The target is a protein tyrosine phosphatase from an unclassified Enterobacter.

Target sequence: MVRSVLVICSGNLCRSPIAERLLRRDCIGLAVDSAGTLEVPAHLADPLAASLCSGSGLTLAGHSPRKLTVEMARQYDLLLAMEPHHISEIVALAPWARGKTLLFGHWSRRRAIPDPWRRGPAFFEHVFGLLEQDAREWALRLNSHE

Starting binder sequence: MPEPIRVSLKAFLHLPAYEDYLADGEDDPEMRARIQSQAASVMRRDGHSDEEFRALIARVEARVRAAQ

Predicted complex (target, then binder):
Amino acid sequence: MVRSVLVICSGNLCRSPIAERLLRRDCIGLAVDSAGTLEVPAHLADPLAASLCSGSGLTLAGHSPRKLTVEMARQYDLLLAMEPHHISEIVALAPWARGKTLLFGHWSRRRAIPDPWRRGPAFFEHVFGLLEQDAREWALRLNSHE
Amino acid sequence: MPEPIRVSLKAFLHLPAYEDYLADGEDDPEMRARIQSQAASVMRRDGHSDEEFRALIARVEARVRAAQ
């Protein structure tokens, strides 16, 4: 039974905070957190990410960007990465985590979720839509195996 | 015969991770054994036989070969 999920992108500012909130909304009884492969100087999620979440009735309030650690990689039943290079970075840190690491877009033919950073609001909306679609696919599977 | 092998989601997720690892073309025997051991451990806990586990692994490996 999968009871905990860690969602991973680069900065923990845009994609993974949104995905975290989407999974918490769509999945019943699932502990969901997020982290980034990079240390970043920011203390909040990206303002555009927060705006898009608010437009969909979600909040990124309380999100604090943090870097993935070995201890975090150990603690979760499932790691969900945005892009293939994130999987490589997770494995470099925690090789034993490979067997519980998948792409967030796994159910969409292992689609990478592109980085919306500095790509403008329309592209960020596109990425938000991909995250919604893939979060729903995960919820279908995770909720059916309660 | 035979009926589909039903596995828990946790065991199920180790098998796609193994498939992705193989599809990436990496060939580290220790990593292969580690991922297989993780899947086997969960499947055994869930009451599956070693034969059922080996059958699922063989299917994964066949899919990777067919895709190459």

All structures and binding changes described here were computed by a predictive model, not measured.

## Design 1: position 20

The first change was D to E at position 20, in the binder's first helix, where D20 formed a salt bridge with target R110. Owing to this change, the predicted complex strengthened. E20 formed a salt bridge with target R98, lay against L102, L103 and R110, and hydrogen-bonded to H106 and the L103 backbone. The extra methylene probably let the carboxylate reach more partners. This design became the parent, the best so far and the base for further changes.

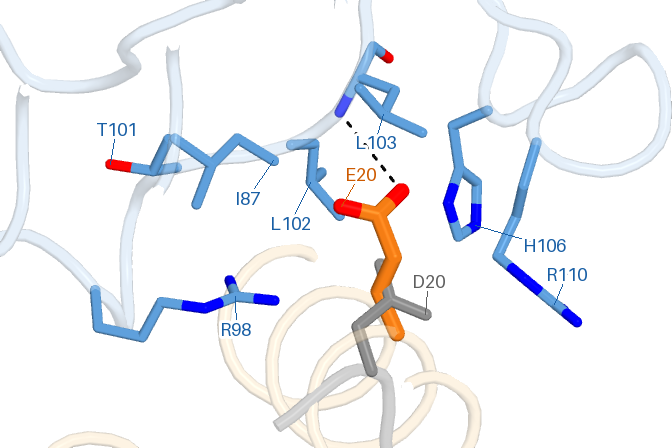
D to E at position 20 near target R98, H106 and R110, with the old side chain gray, the new one orange and target residues blue. Only one of the repeated predictions is pictured each time, with dashes for its possible hydrogen bonds; the discussion ignores those that don't recur across predictions.

## Design 2: positions 12 and 38

This design combined F to L at position 12 with Q to L at position 38, in the second helix. F12 had rested on target W107, and Q38 had hydrogen-bonded to the backbone of target W96. The pair, when placed in the parent, shifted predicted binding sharply for the worse. No reliable pose emerged. Leucine offers neither an aromatic face nor a side-chain hydrogen bond, so either loss could have mattered.

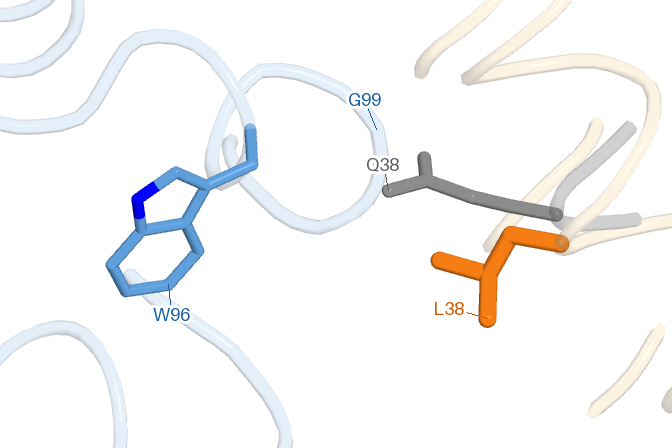
Q to L at position 38, with target W96 and G99.

## Design 3: positions 16 and 31

The changes were P to V at position 16 and M to Q at position 31. P16, in the first helix, had touched target L102, and M31, in the second, target R98. With both, predicted binding came out weaker than for the parent. The binder adopted a different pose, with V16 against target W107 and Q31 lacking a lasting partner. Neither change could be singled out as the cause.

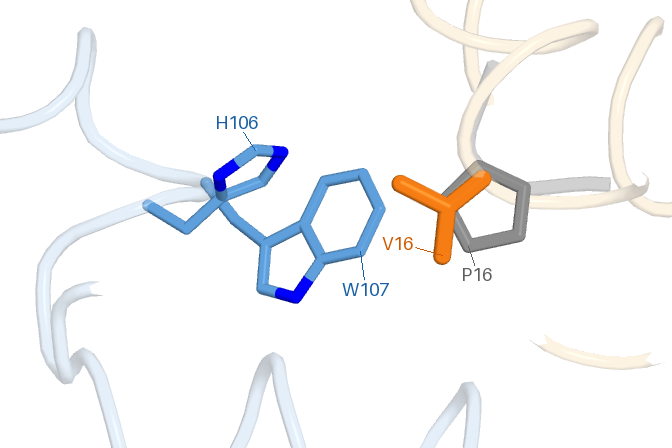
P to V at position 16 near target H106 and W107, with the old binder laid onto the new pose.

## Design 4: position 31

Here M to Q at position 31 was tried alone, replacing the methionine that leaned on target R98. With the parent as the baseline, the change greatly lowered predicted affinity. The model could not place the binder with confidence. Losing methionine's nonpolar contact may have been costly in this particular parent, although the same change had done less harm alongside V16.

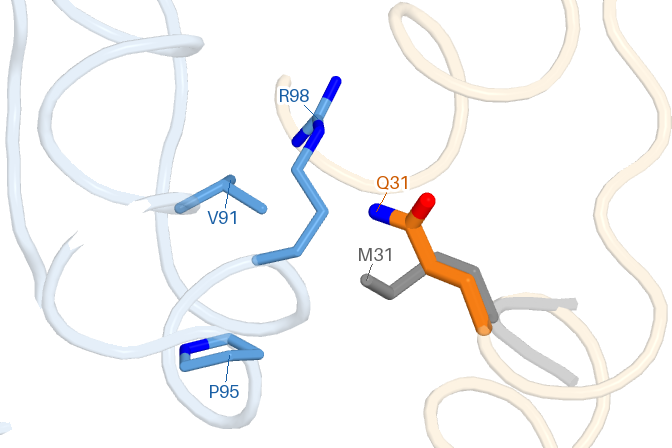
M to Q at position 31, laid onto the parent's pose, with target V91, P95 and R98.

## Design 5: positions 9 and 35

This design paired L to M at position 9 with I to V at position 35. L9, in the first helix, had contacted target V2, L142 and H145, while I35, in the second, sat on target G99. With these changes, modelled binding weakened. M9 kept the same partners, V35 touched target R98 as well as G99, and binder Q38 gained a hydrogen bond to the G99 backbone. Binder E20, however, lost its salt bridge to R98, which may have outweighed those gains.

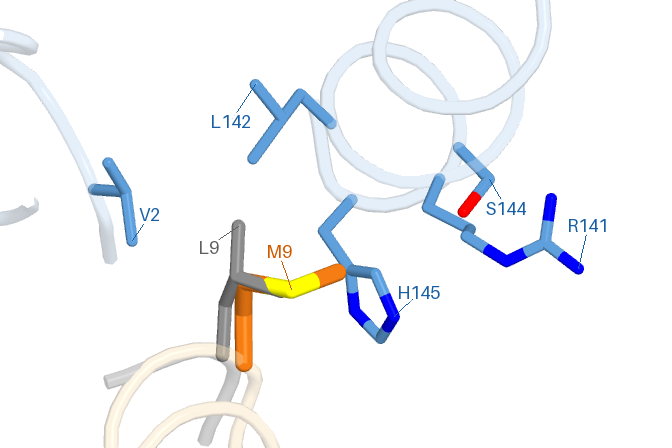
L to M at position 9, with target V2, L142 and H145.

## Design 6: positions 9 and 21

The changes were L to Y at position 9 and Y to K at position 21. L9 lay against target V2, L142 and H145, and Y21 against target R98. Owing to the pair, the predicted complex weakened greatly. Its arrangement became uncertain. Tyrosine may have been too bulky at position 9, or lysine may have been repelled by the arginine that the ring of Y21 had covered.

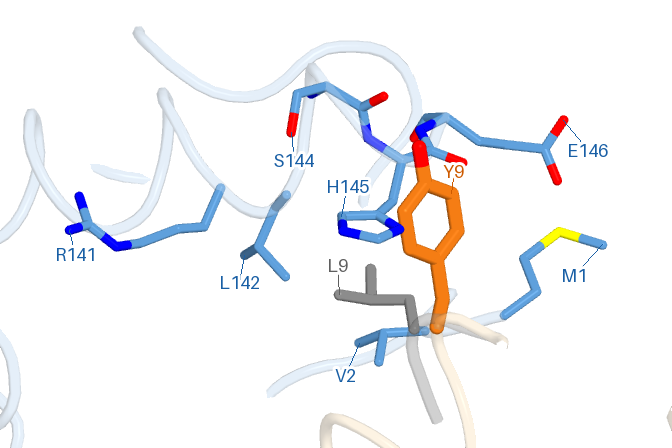
L to Y at position 9, laid onto the parent's pose, with target V2, L142 and H145.

## Design 7: positions 20 and 38

Next came E to R at position 20 and Q to N at position 38. E20 had engaged target R98, L102, L103, H106 and R110, and Q38 the backbone of target W96. These changes, when placed in the parent, made predicted binding far less favorable. No dependable pose was found. Arginine would bring positive charge between target arginines, and the shorter asparagine might not reach W96.

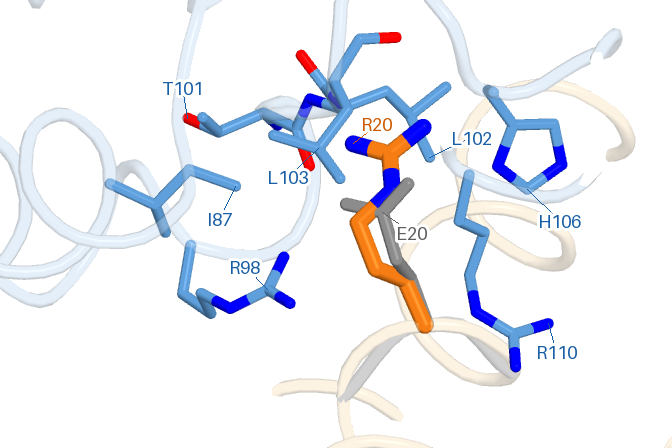
E to R at position 20, laid onto the parent's pose, with target R98, H106 and R110.

## Design 8: position 2

The change was P to A at position 2, in a binder loop with no persistent target contact. With it, predicted binding came out about equal to the parent's. A2 found no regular partner either, which probably explains the tolerance. The change was not kept.

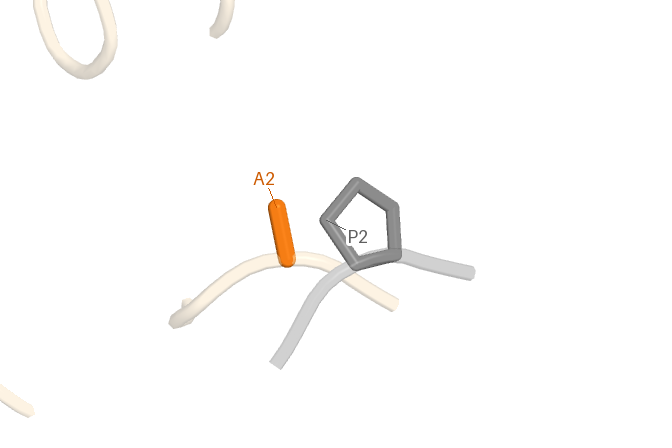
P to A at position 2, with no target residue close enough to draw.

## Design 9: positions 24 and 35

This design joined D to A at position 24 with I to V at position 35. D24, in the first helix, only grazed target R98, and I35 rested on target G99. Relative to the parent, the pair sharply lowered predicted affinity. The binder had no well-defined placement. V35 had been compatible with a pose in design 5, so the lost negative charge near R98 was a plausible cause, though it was not tested alone.

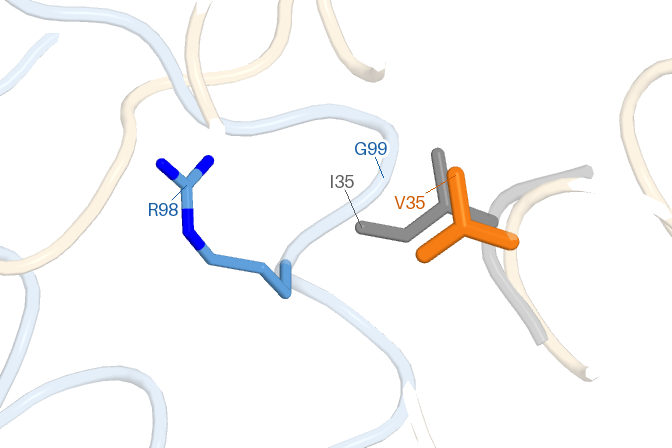
I to V at position 35, laid onto the parent's pose, with target R98 and G99.

## Design 10: positions 10 and 38

The changes were K to E at position 10 and Q to L at position 38. K10, in the first helix, had formed a salt bridge with target D77, and Q38 a hydrogen bond with the target W96 backbone. With both changes, computed binding weakened. The pose was unreliable. Glutamate would set like charges together at D77, while leucine could not supply the hydrogen bond, and either might have contributed.

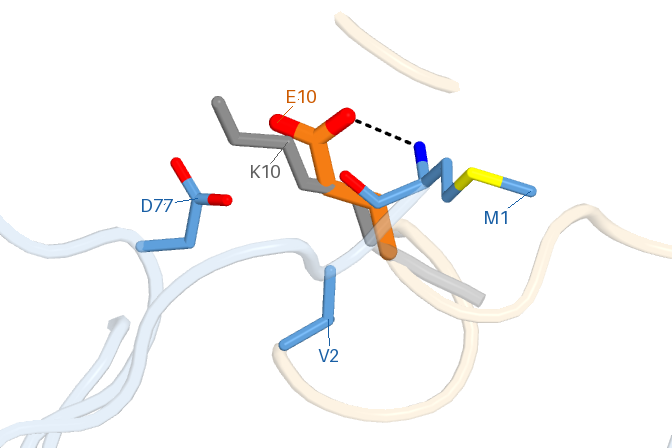
K to E at position 10, with target M1, V2 and D77.

## Design 11: positions 10 and 16

This design combined K to H at position 10 with P to Q at position 16. K10 had paired with target D77, and P16 had touched target L102. Owing to these changes, the predicted complex strengthened greatly, and this design became the parent.

H10 lay against target M1, V2 and D77, and Q16 against target H106. Binder L13 added contacts with target L102 and W107, while binder L9 traded target V2 and H145 for R141. The first helix seemed to have settled more snugly, perhaps through histidine's packing or the removal of a proline, which lacks the backbone NH used in helical hydrogen bonds. The credit could not be divided.

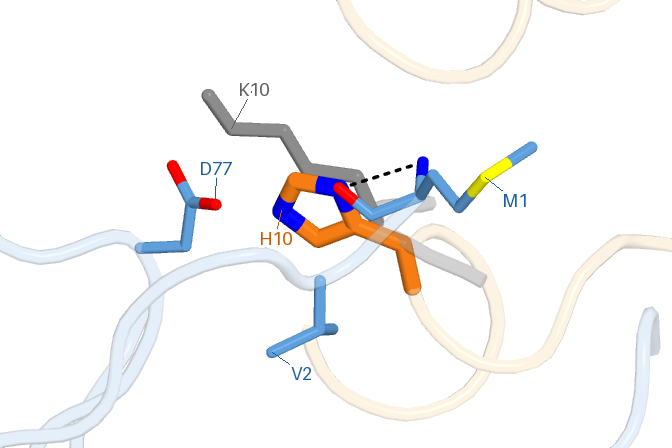
K to H at position 10, with target M1, V2 and D77.

## Design 12: positions 13 and 38

The changes were L to N at position 13 and Q to L at position 38. L13 nestled among target L78, L102, W107 and W138, and Q38 bonded to the target W96 backbone. The pair, when placed in the parent, shifted predicted binding strongly in the unfavorable direction. No credible pose remained. A polar amide would suit that hydrophobic patch poorly, though L38 had also appeared in earlier designs that lost their pose.

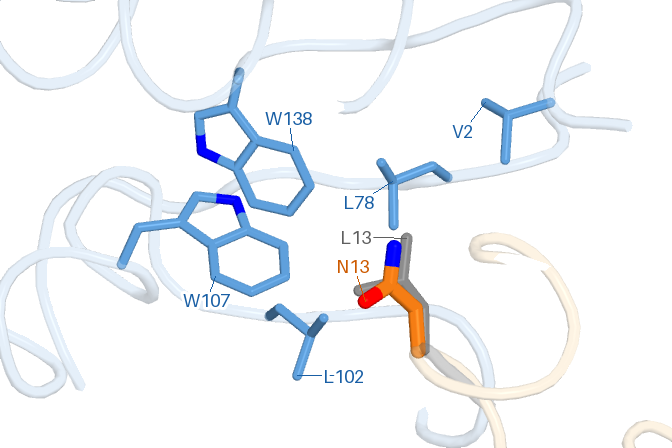
L to N at position 13, laid onto the parent's pose, with target L78, L102, W107 and W138.

## Design 13: positions 20 and 35

Here E to A at position 20 accompanied I to R at position 35. In this parent, E20 formed a salt bridge with target R110, and I35 covered target R98 and G99. With these changes, predicted binding came out far weaker than for the parent. The model settled on no clear arrangement. Alanine offered no polar group to the target's arginines, and R35 would crowd a large positive side chain against R98.

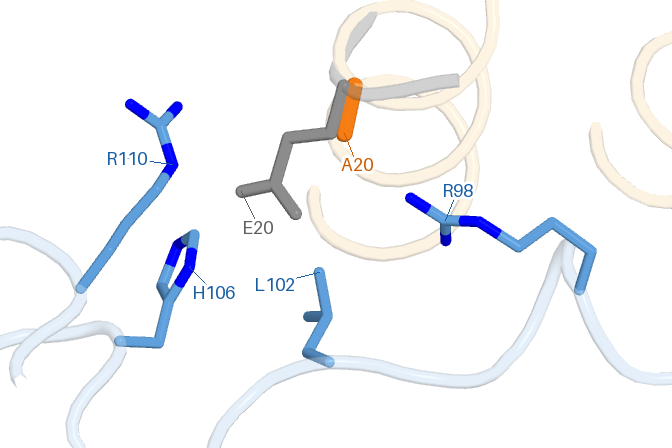
E to A at position 20, laid onto the parent's pose, with target R98 and R110.

## Design 14: positions 9 and 24

This design paired L to Y at position 9 with D to E at position 24. L9 now contacted target R141 and L142, and D24 just brushed target R98. Against the parent, the changes greatly lowered expected affinity. Again the pose was doubtful. Both designs carrying Y9 had fared this way, suggesting a poor fit for the ring, although each included another change.

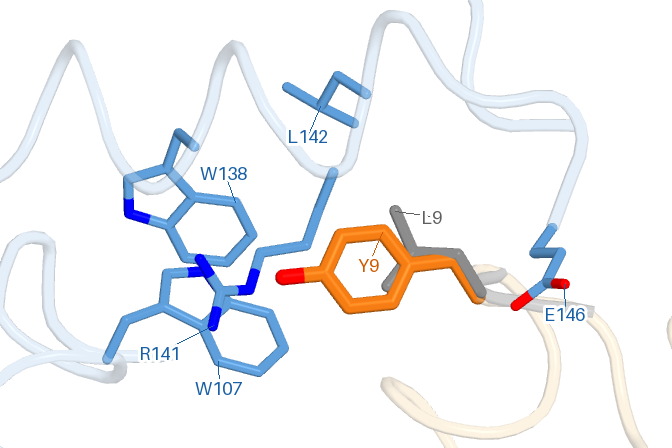
L to Y at position 9, laid onto the parent's pose, with target W138, R141 and L142.

## Design 15: positions 17 and 21

The changes, both in the first helix, were A to D at position 17 and Y to T at position 21. A17 sat against target G99, and Y21 against target R98. With the pair, predicted binding weakened sharply. The binder could not be positioned reliably. Aspartate may have buried a charge against the target's loop, and threonine could not match tyrosine's broad face on the arginine.

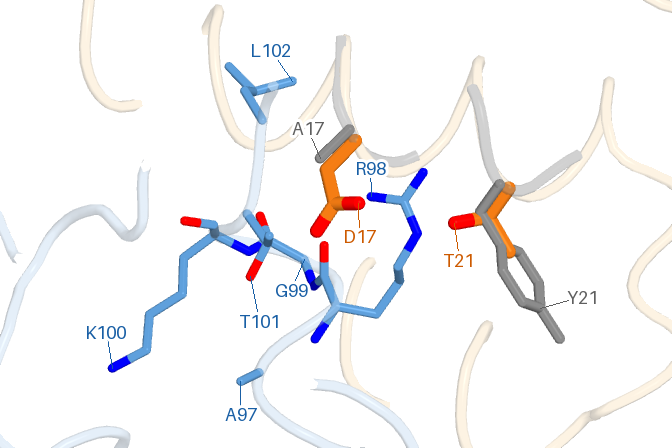
A to D at position 17 and Y to T at position 21, laid onto the parent's pose, with target R98 and G99.

## Design 16: positions 10 and 20

Next were H to Y at position 10 and E to Q at position 20. H10 had touched target M1, V2 and D77, and E20 had paired with target R110. Owing to these changes, the modelled complex became much weaker.

Y10 contacted target V2 and D77, hydrogen-bonding to the D77 backbone, while Q20 lay against target H106 and R110 without a salt bridge. Binder H14 lost its hydrogen bond to the target G99 backbone and its contact with K100, and binder L9 left target R141. The larger ring may have nudged the helix aside, but the two changes were not separated.

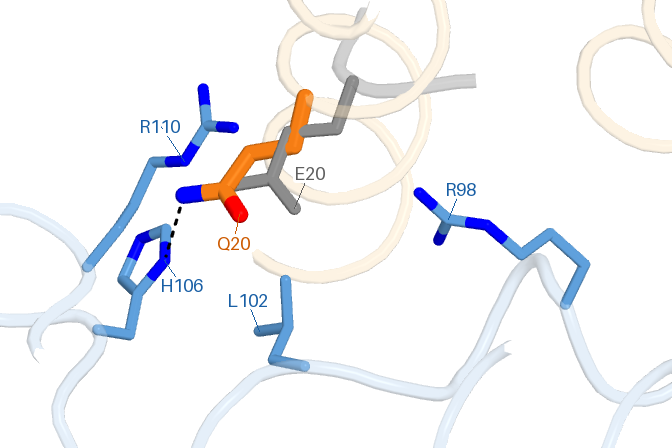
E to Q at position 20, with target R98, H106 and R110.

## Design 17: positions 17 and 20

This design combined A to L at position 17 with E to M at position 20. A17 had rested on target G99, and E20 had formed the salt bridge to target R110. The changes, when placed in the parent, made predicted binding much worse.

L17 reached target G99, K100 and L102, M20 lay on R110, and binder E26 gained a salt bridge to R98. However, binder L13, Q16 and I35 lost touch with target L78, H106 and R98, respectively. Leucine may have wedged the surfaces apart, and methionine gave up the polar interaction at position 20.

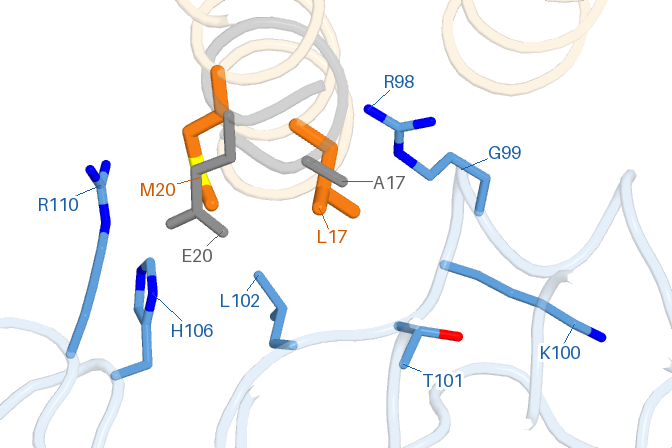
A to L at position 17 and E to M at position 20, with target G99, L102 and R110.

## Design 18: positions 20 and 31

The changes were E to T at position 20 and M to Q at position 31. E20 had paired with target R110, and M31 now rested on target P95. With both, predicted binding came out stronger than for the parent, and this design took its place.

T20 hydrogen-bonded to target R98 while touching R110, Q31 hydrogen-bonded to the target P95 backbone, and binder Q16 added contact with target L102. These hydrogen bonds may have repaid the lost salt bridge. Q31 had been strongly unfavorable alone in design 4, so its effect apparently depended on the surrounding residues.

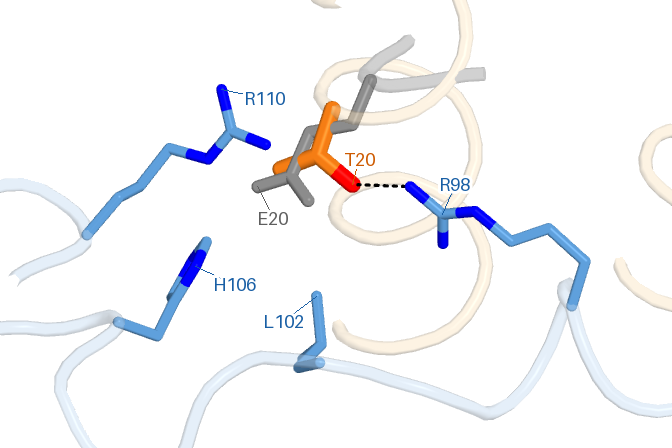
E to T at position 20, with target R98 and R110.

## Design 19: position 16

The change was Q to E at position 16, where Q16 lay against target L102 and H106 and hydrogen-bonded to H106. With the parent as the baseline, predicted affinity stayed about level. E16 kept the same contacts, probably because it has a similar shape and can also accept a hydrogen bond. The change was not kept.

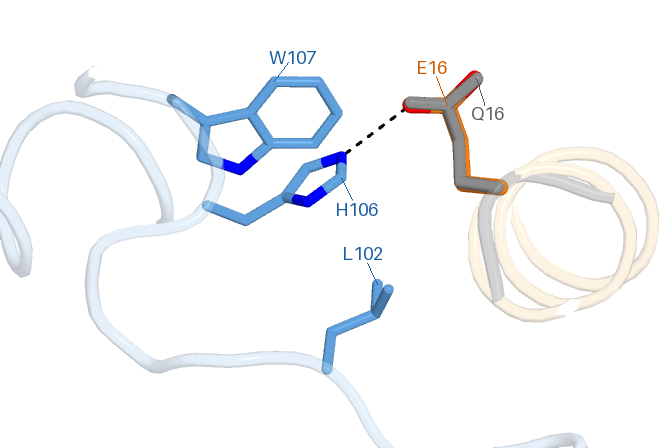
Q to E at position 16, with target L102, H106 and W107.

## The best design and what the target wants

Design 18 was the best overall, with a confidently modelled interface and much stronger predicted binding than the start. It carried H10, Q16, T20 and Q31.

Final binder sequence: MPEPIRVSLHAFLHLQAYETYLADGEDDPEQRARIQSQAASVMRRDGHSDEEFRALIARVEARVRAAQ

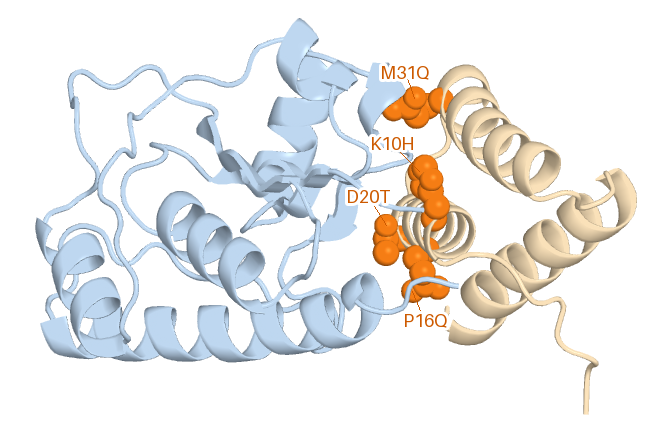
The final complex, with the target pale blue, the binder pale orange and the side chains that differ from the start as orange spheres.

The predictions favored a nonpolar core on the binder's first helix: L13 among target L78, L102, W107 and W138, flanked by L9 on target L142 and aromatic F12 on target W107. They also favored close coverage of target R98 and G99 by small A17, aromatic Y21 and branched I35.

Around this core, the favored side chains were mostly polar. Binder H10 touched target M1 and V2, and glutamine or glutamate at position 16 bonded to target H106. Binder H14, Q31 and Q38 hydrogen-bonded to the target backbone at G99, P95 and W96, respectively. Target R98 and R110 were met by acidic D24 and by a hydrogen-bond acceptor at position 20, best modelled as threonine alongside Q31, though glutamine there was part of a poor design.

The predictions argued against positive charge near those arginines, added bulk at positions 9 and 17, a polar residue at 13, and loss of glutamine at 38. These cautions came from paired changes, so each remained an inference about its position.